Mutating a minibinder against a CpXC domain protein

The target is a CpXC domain-containing protein from Chloroflexineae.

Target sequence: MAISYQEQAELTCPSCGADFTAAIWLILDAQEQPAAVDDLRRGALNIVICPHCDSSGPAGAPLLFHDAQARRVIFAGAPGAAEHEVRDQARDLHAILVGAIPEDQRRPYLADVDIAQDVEGVAHMLRRMDRRRGAP

Starting binder: NSITNNAGGEGMRLSPESELLFAIMYALQVLIALAKKYASPKERKEYIRALERMQRFARRMHQEYQKERAKQQ

All structures and binding effects here are computed predictions, not measurements.

Round 1 is S2Y/A7Q/E10R/F22M, and the binder shows a large predicted loss in affinity relative to the starting baseline. Originally, binder Ser2 hydrogen-bonds to target Asp92, and binder Phe22 rests against target Tyr5, Asp92 and Ile96. The variant cannot be placed reliably, so its new contacts are unknown.

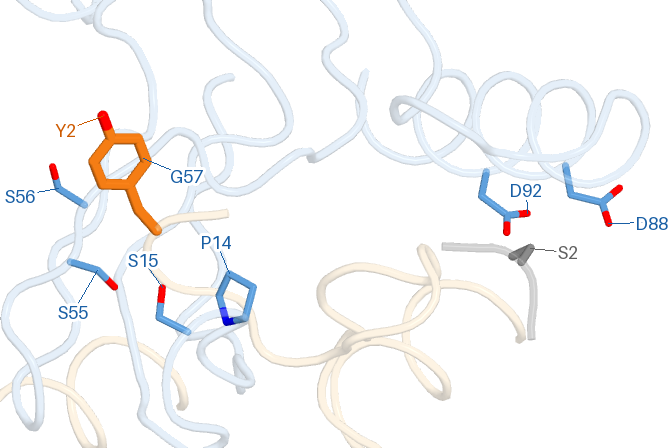
S2Y near target Asp88 and Asp92, with the old side chain gray, the new one orange and target residues blue. Dashes in these pictures mark polar contacts in a single prediction; the text follows the consensus of the predictions, so the two can differ.

Round 2 changes the binder by A7F/Q66Y, and what follows is a severe impairment of modelled binding. Binder Phe7 reaches a largely hydrophobic target patch including Pro14, Phe20 and Val48. However, the pose shifts, and binder Tyr66 and Arg13 lack the earlier hydrogen bonds to the target backbone at Gln8 and Glu10, which may outweigh the new packing.

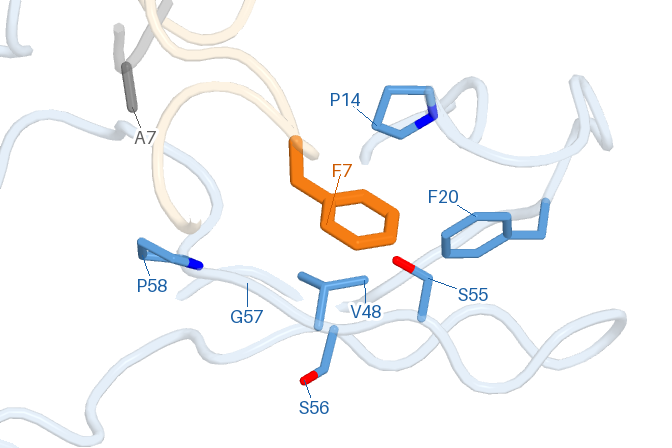
A7F beside target Pro14, Phe20 and Val48.

Round 3 examines I3V/F22R, and the predicted result is a large loss. No dependable complex emerges. Valine shortens the binder side chain that lay against target Leu93, and arginine brings charge toward target Ile96; either could hurt.

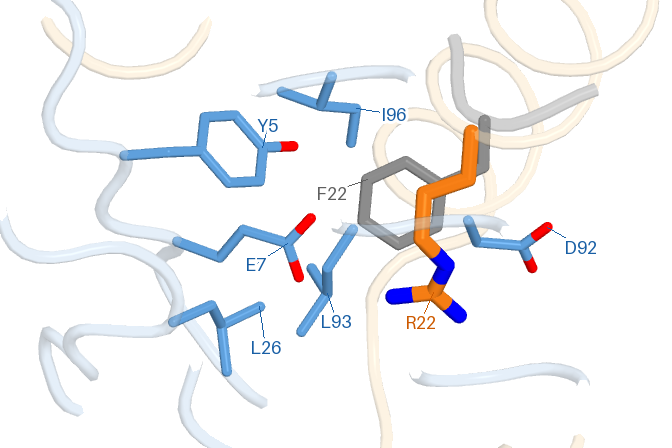
F22R near target Tyr5, Asp92 and Ile96.

In round 4, modelled binding after F22Q/R56Q/R60Y/Q63E moves sharply downward. In a shifted pose, binder Gln22 still meets target Asp92 and Ile96 but loses Tyr5. Binder Tyr60 and Glu63 give up the contacts with target Met1 and Ala2, so the loss may have several sources.

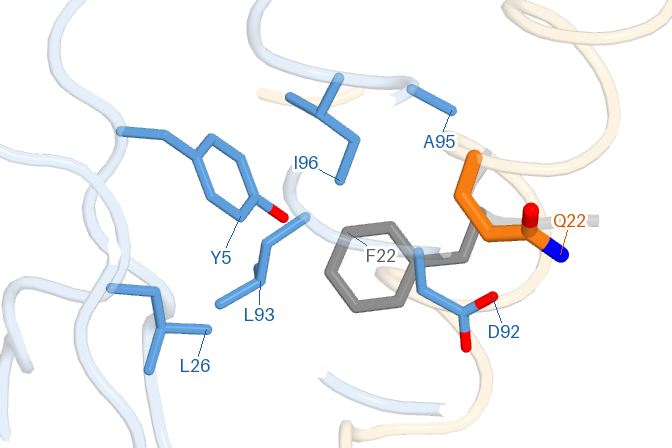
F22Q among target Tyr5, Asp92 and Ile96.

In round 5, introducing A7S/F22L/E52D/R56H greatly decreases predicted affinity, leaving the pose uncertain. Binder Leu22 is hydrophobic but has no ring, and binder Asp52 may be too short to keep glutamate's salt bridge to target Arg106.

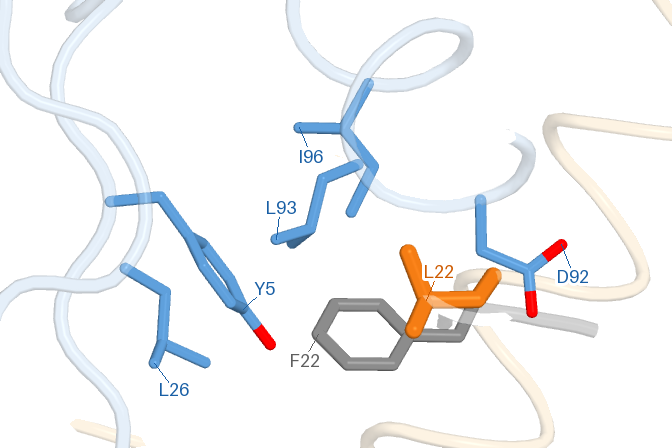
F22L near target Tyr5, Leu93 and Ile96.

Round 6, S2K/R13S/F22M/R59Q, is expected to strongly disfavor complex formation. The model finds no convincing placement. Besides Phe22, the binder loses Arg13, which paired with target Asp19, and Arg59, which hydrogen-bonded to the target backbone at Ala2, Ile3, Ser4 and Ile96.

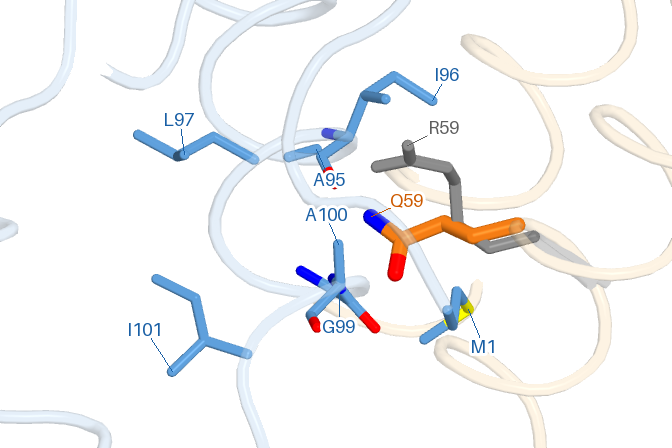
R59Q near target Met1, Ile96 and Ala100.

After S2E/I3T/R13N/Q29M in round 7, predicted affinity falls far below the baseline. There is no trustworthy structure to inspect. Binder Glu2 could repel target Asp88 and Asp92, and neutral binder Asn13 cannot form the salt bridge to target Asp19.

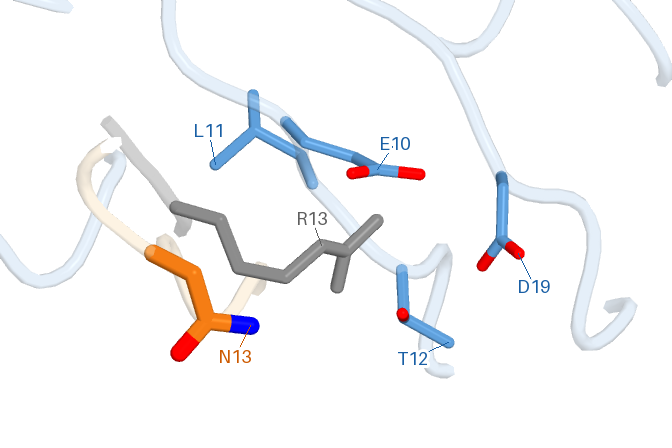
R13N near target Glu10, Thr12 and Asp19.

Round 8 changes the binder by T4I/L14F/L21F/K36Y, and what follows is enhanced predicted binding. Binder Ile4 gains a contact with target Pro14. Binder Phe14 adds target Leu26 to its contact with Glu7, while binder Phe21 adds target Tyr5 alongside Ile96. Binder Tyr36 hydrogen-bonds to target Glu103, where lysine had no lasting partner. Larger hydrophobic side chains plausibly cover more of the target, though the pose also shifts and no mutation is isolated. All four enter the baseline.

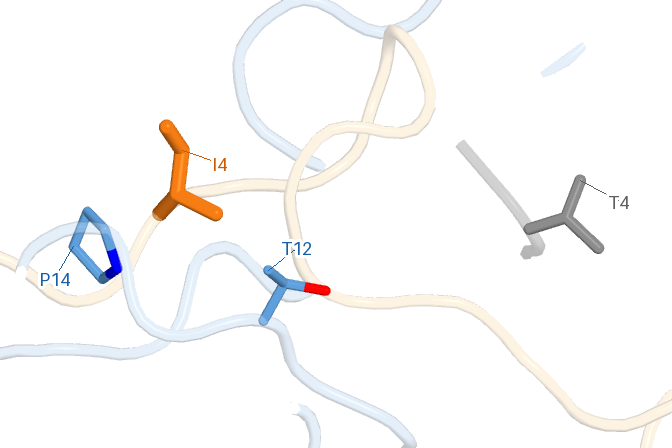
T4I beside target Thr12 and Pro14.

Round 9 examines E10Q/M12R/Y36E/Q63W, and the computed result is a large loss, with the pose unresolved. Binder Arg12 puts charge where methionine lay among target Ala9, Leu11, Ile24 and Ala61. Binder Glu36 replaces a hydrogen-bond donor to target Glu103 with a potentially repulsive acid.

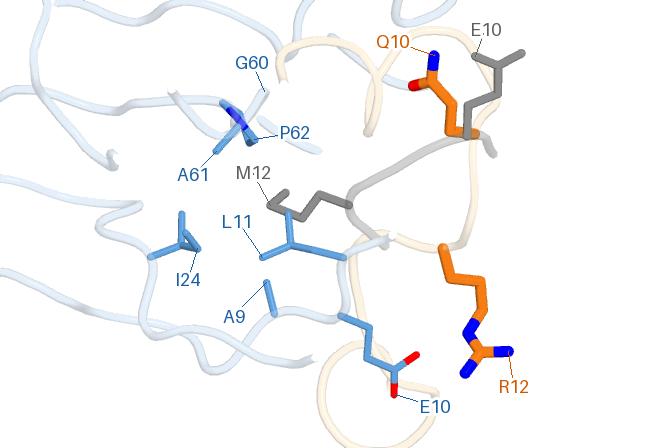
M12R and E10Q near target Ala9, Leu11, Ile24 and Ala61.

In round 10, modelled binding after S2A/R13Y/R59F/H62V moves steeply downward. No reliable pose is available, but the chemistry suggests a cause. Binder Arg59 hydrogen-bonded to the target backbone at Ala2 and Ser4, and binder His62 to target Tyr5 and Glu7. Phenylalanine and valine side chains cannot make those bonds.

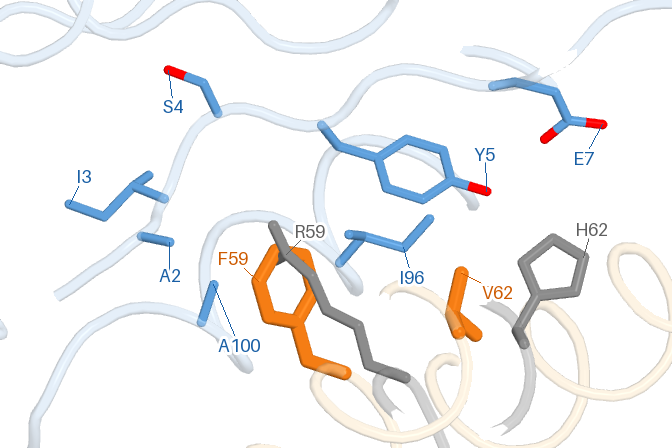
R59F and H62V near target Ala2, Ser4, Tyr5 and Glu7.

In round 11, introducing N5Q/M12W/S18A/F22Y greatly decreases predicted affinity. Binder Trp12 gains target Pro62 and Ala78 but loses Leu11. Binder Ala18 drops the hydrogen bond to target Glu7, while binder Tyr22 picks one up, and binder Gln5 pairs with the backbone of target Thr12. These trades don't explain so large a drop.

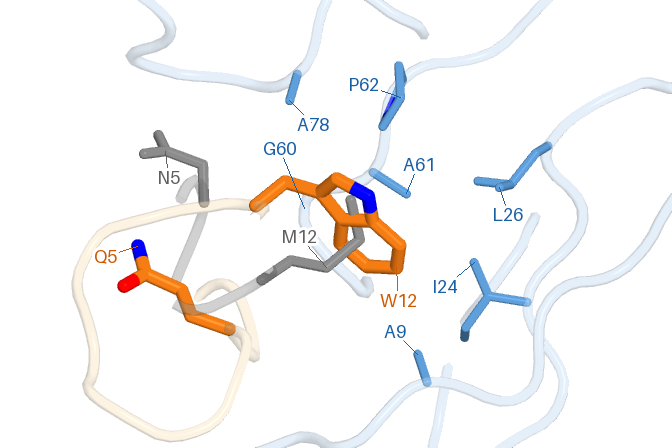
M12W and N5Q near target Ala9, Ile24, Ala61 and Pro62.

Round 12, S2F/R69K, is expected to favor complex formation. Where serine only grazed the target, binder Phe2 nestles against target Cys13, Pro14, Phe20, Val48 and Cys50, and forms backbone hydrogen bonds with target Pro58 and Gly60. The pose shifts: binder Ile3 pairs with the backbone of target Thr12, and binder Ile4 takes over the Ala9, Leu11 and Ala61 target surface from binder Met12. Binder Lys69 keeps the salt bridge to target Glu10.

Phe2 looks like the main contributor, although it is not tested alone. Binder Phe7 reached the same patch in round 2, so how the surrounding backbone fits probably matters too. Both mutations join the baseline.

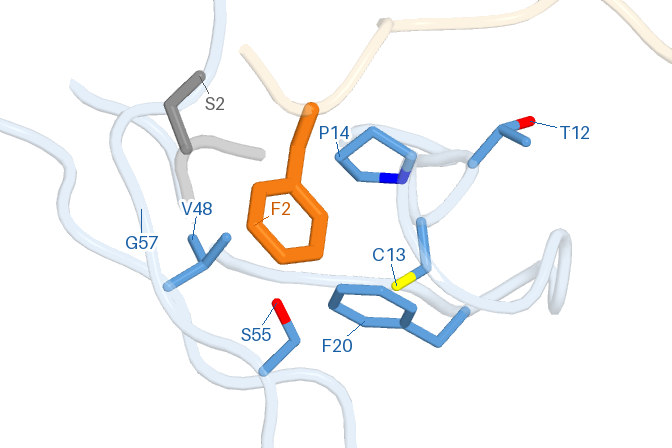
S2F among target Cys13, Pro14, Phe20 and Val48.

After E17L/Q29E in round 13, the binder shows a predicted loss in affinity. Binder Glu29 keeps its contacts with target Ala95 and Val98, adding a backbone hydrogen bond to Gly99 and a salt bridge to Arg106. Binder position 17 stays off the interface, and binder Lys69 loses its salt bridge to target Glu10. The contacts offer no clear explanation.

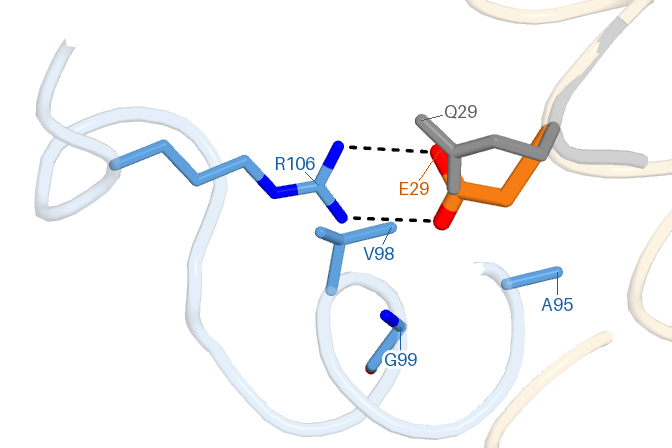
Q29E beside target Val98, Gly99 and Arg106.

Round 14 changes the binder by F2Y/F21V/Y26Q/H62N, and what follows is severely impaired predicted binding, without a credible pose. The hydroxyl of binder Tyr2 may suit the hydrophobic patch poorly. The binder also loses rings at position 21, against target Tyr5 and Ile96, and position 26, against target Arg91 and Ala95.

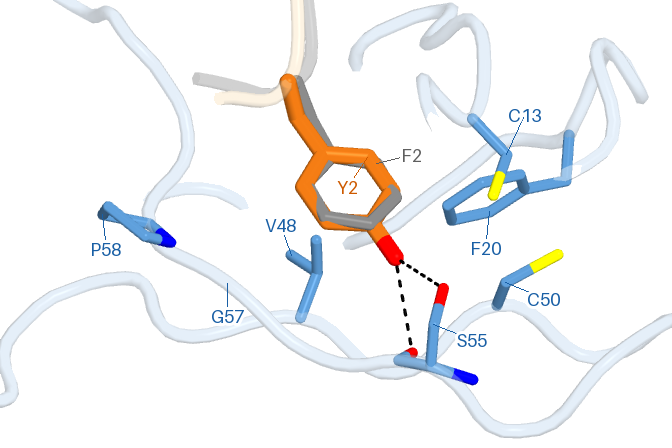
F2Y near target Cys13, Phe20, Val48 and Cys50.

Round 15 examines I4L/F21D/F22Y/Q55Y, and the modelled result is a large loss. Binder Leu4 retains isoleucine's contacts, but the pose shifts and binder Asp21 and Tyr22 both disengage from target Tyr5 and Ile96. Placing an acid against that hydrophobic surface is a plausible cause.

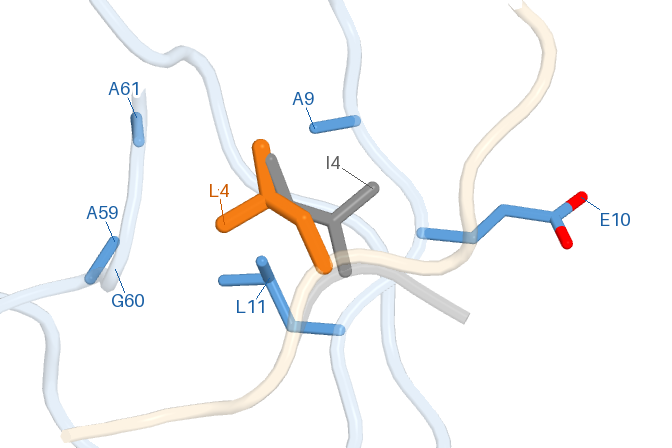
I4L beside target Ala9, Leu11 and Ala61.

In round 16, predicted binding after S18K/F21L moves sharply downward, and the binder's placement becomes uncertain. Binder Lys18 has the charge to suit target Glu7 but may be too long for serine's spot. Binder Leu21 undoes the ring that reached target Tyr5.

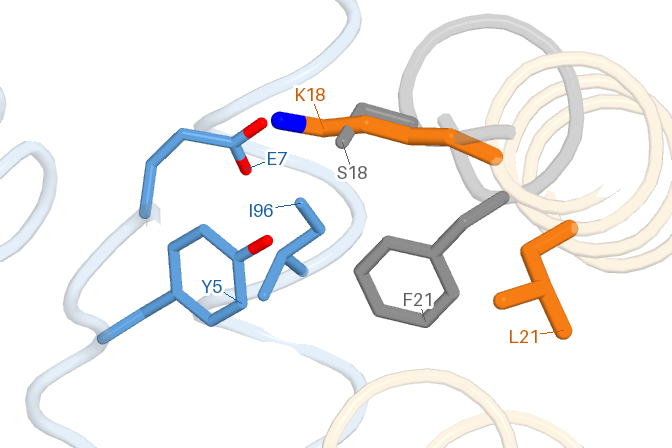
S18K and F21L near target Tyr5, Glu7 and Ile96.

In round 17, introducing S18T/Q29E/Y36K/H62N increases predicted affinity. Binder Thr18 keeps the hydrogen bond to target Glu7 and adds packing, while binder Asn62 preserves the bond to target Tyr5. Binder Glu29 again pairs with target Arg106, as binder Glu52 lets go of it, and the restored binder Lys36 now forms a salt bridge with target Glu103. Those complementary charges may work together. Q29E and H62N both appeared in losing variants, so context evidently matters. All four are carried forward.

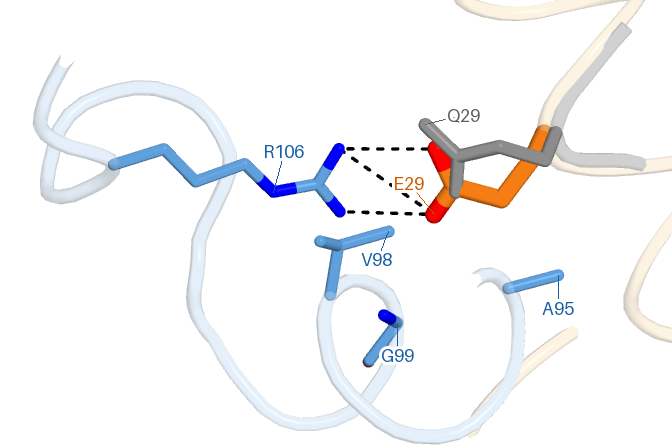
Q29E with target Ala95, Val98, Gly99 and Arg106.

Round 18, F2D/I4M/F21L/M25P, is expected to strongly disfavor complex formation, and no firm pose results. Binder Asp2 brings charge to the hydrophobic patch, Leu21 again removes a ring, and Pro25 may distort the binder helix facing target Ile96.

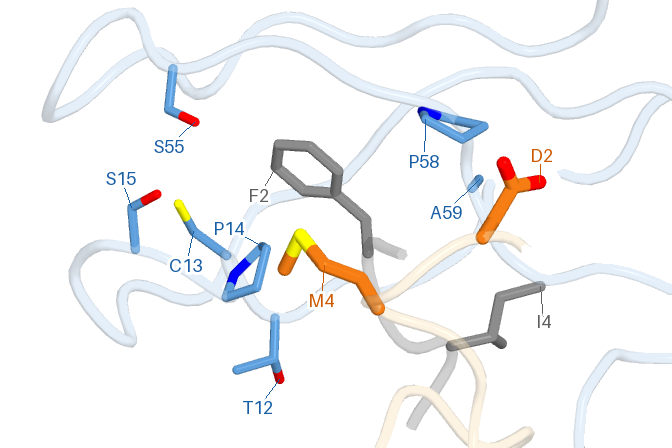
F2D and I4M near target Thr12, Cys13, Pro14 and Pro58.

The best design is the one from round 17, with a confidently modelled interface and far better predicted binding than the start. Its net changes are S2F/T4I/L14F/S18T/L21F/Q29E/H62N/R69K.

Final binder: NFIINNAGGEGMRFSPETELFFAIMYALEVLIALAKKYASPKERKEYIRALERMQRFARRMNQEYQKEKAKQQ

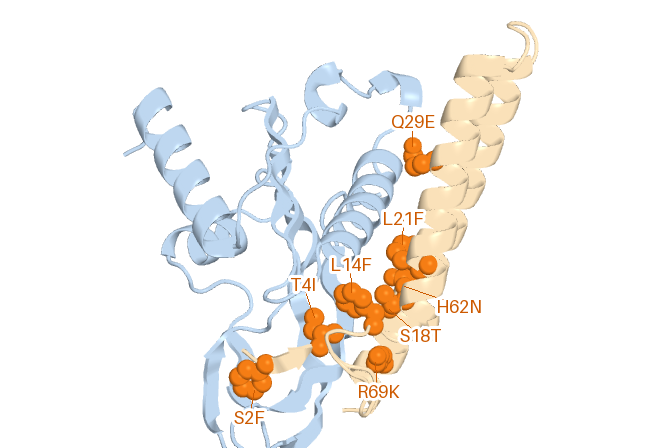
The final complex, with the target pale blue, the binder pale orange and side chains that differ from the start as orange spheres.

The predictions favor two hydrophobic anchors, with the caveat that every mutation was tested in combination. One is the binder's N-terminal strand, with Phe2 against target Pro14, Phe20 and Val48, Ile4 against target Ala9, Leu11 and Ala61, and backbone pairing with target Glu10 and Thr12. The other is binder Phe21 and Phe22 around target Tyr5 and Ile96, supported by binder Phe14 on target Leu26. Every variant replacing phenylalanine at 21 or 22 fares far worse.

Around these anchors, the models favor a small hydroxyl side chain at binder 18 for target Glu7, and hydrogen-bonding side chains at binder 59, 62 and 66 for the target's N-terminal stretch. They also favor matched charges: binder Glu29 with target Arg106, binder Lys36 with target Glu103, and binder Lys69 with target Glu10. What they suggest avoiding is charge in the hydrophobic anchors, an acid facing target Glu103, and nonpolar replacements for the hydrogen-bond donors.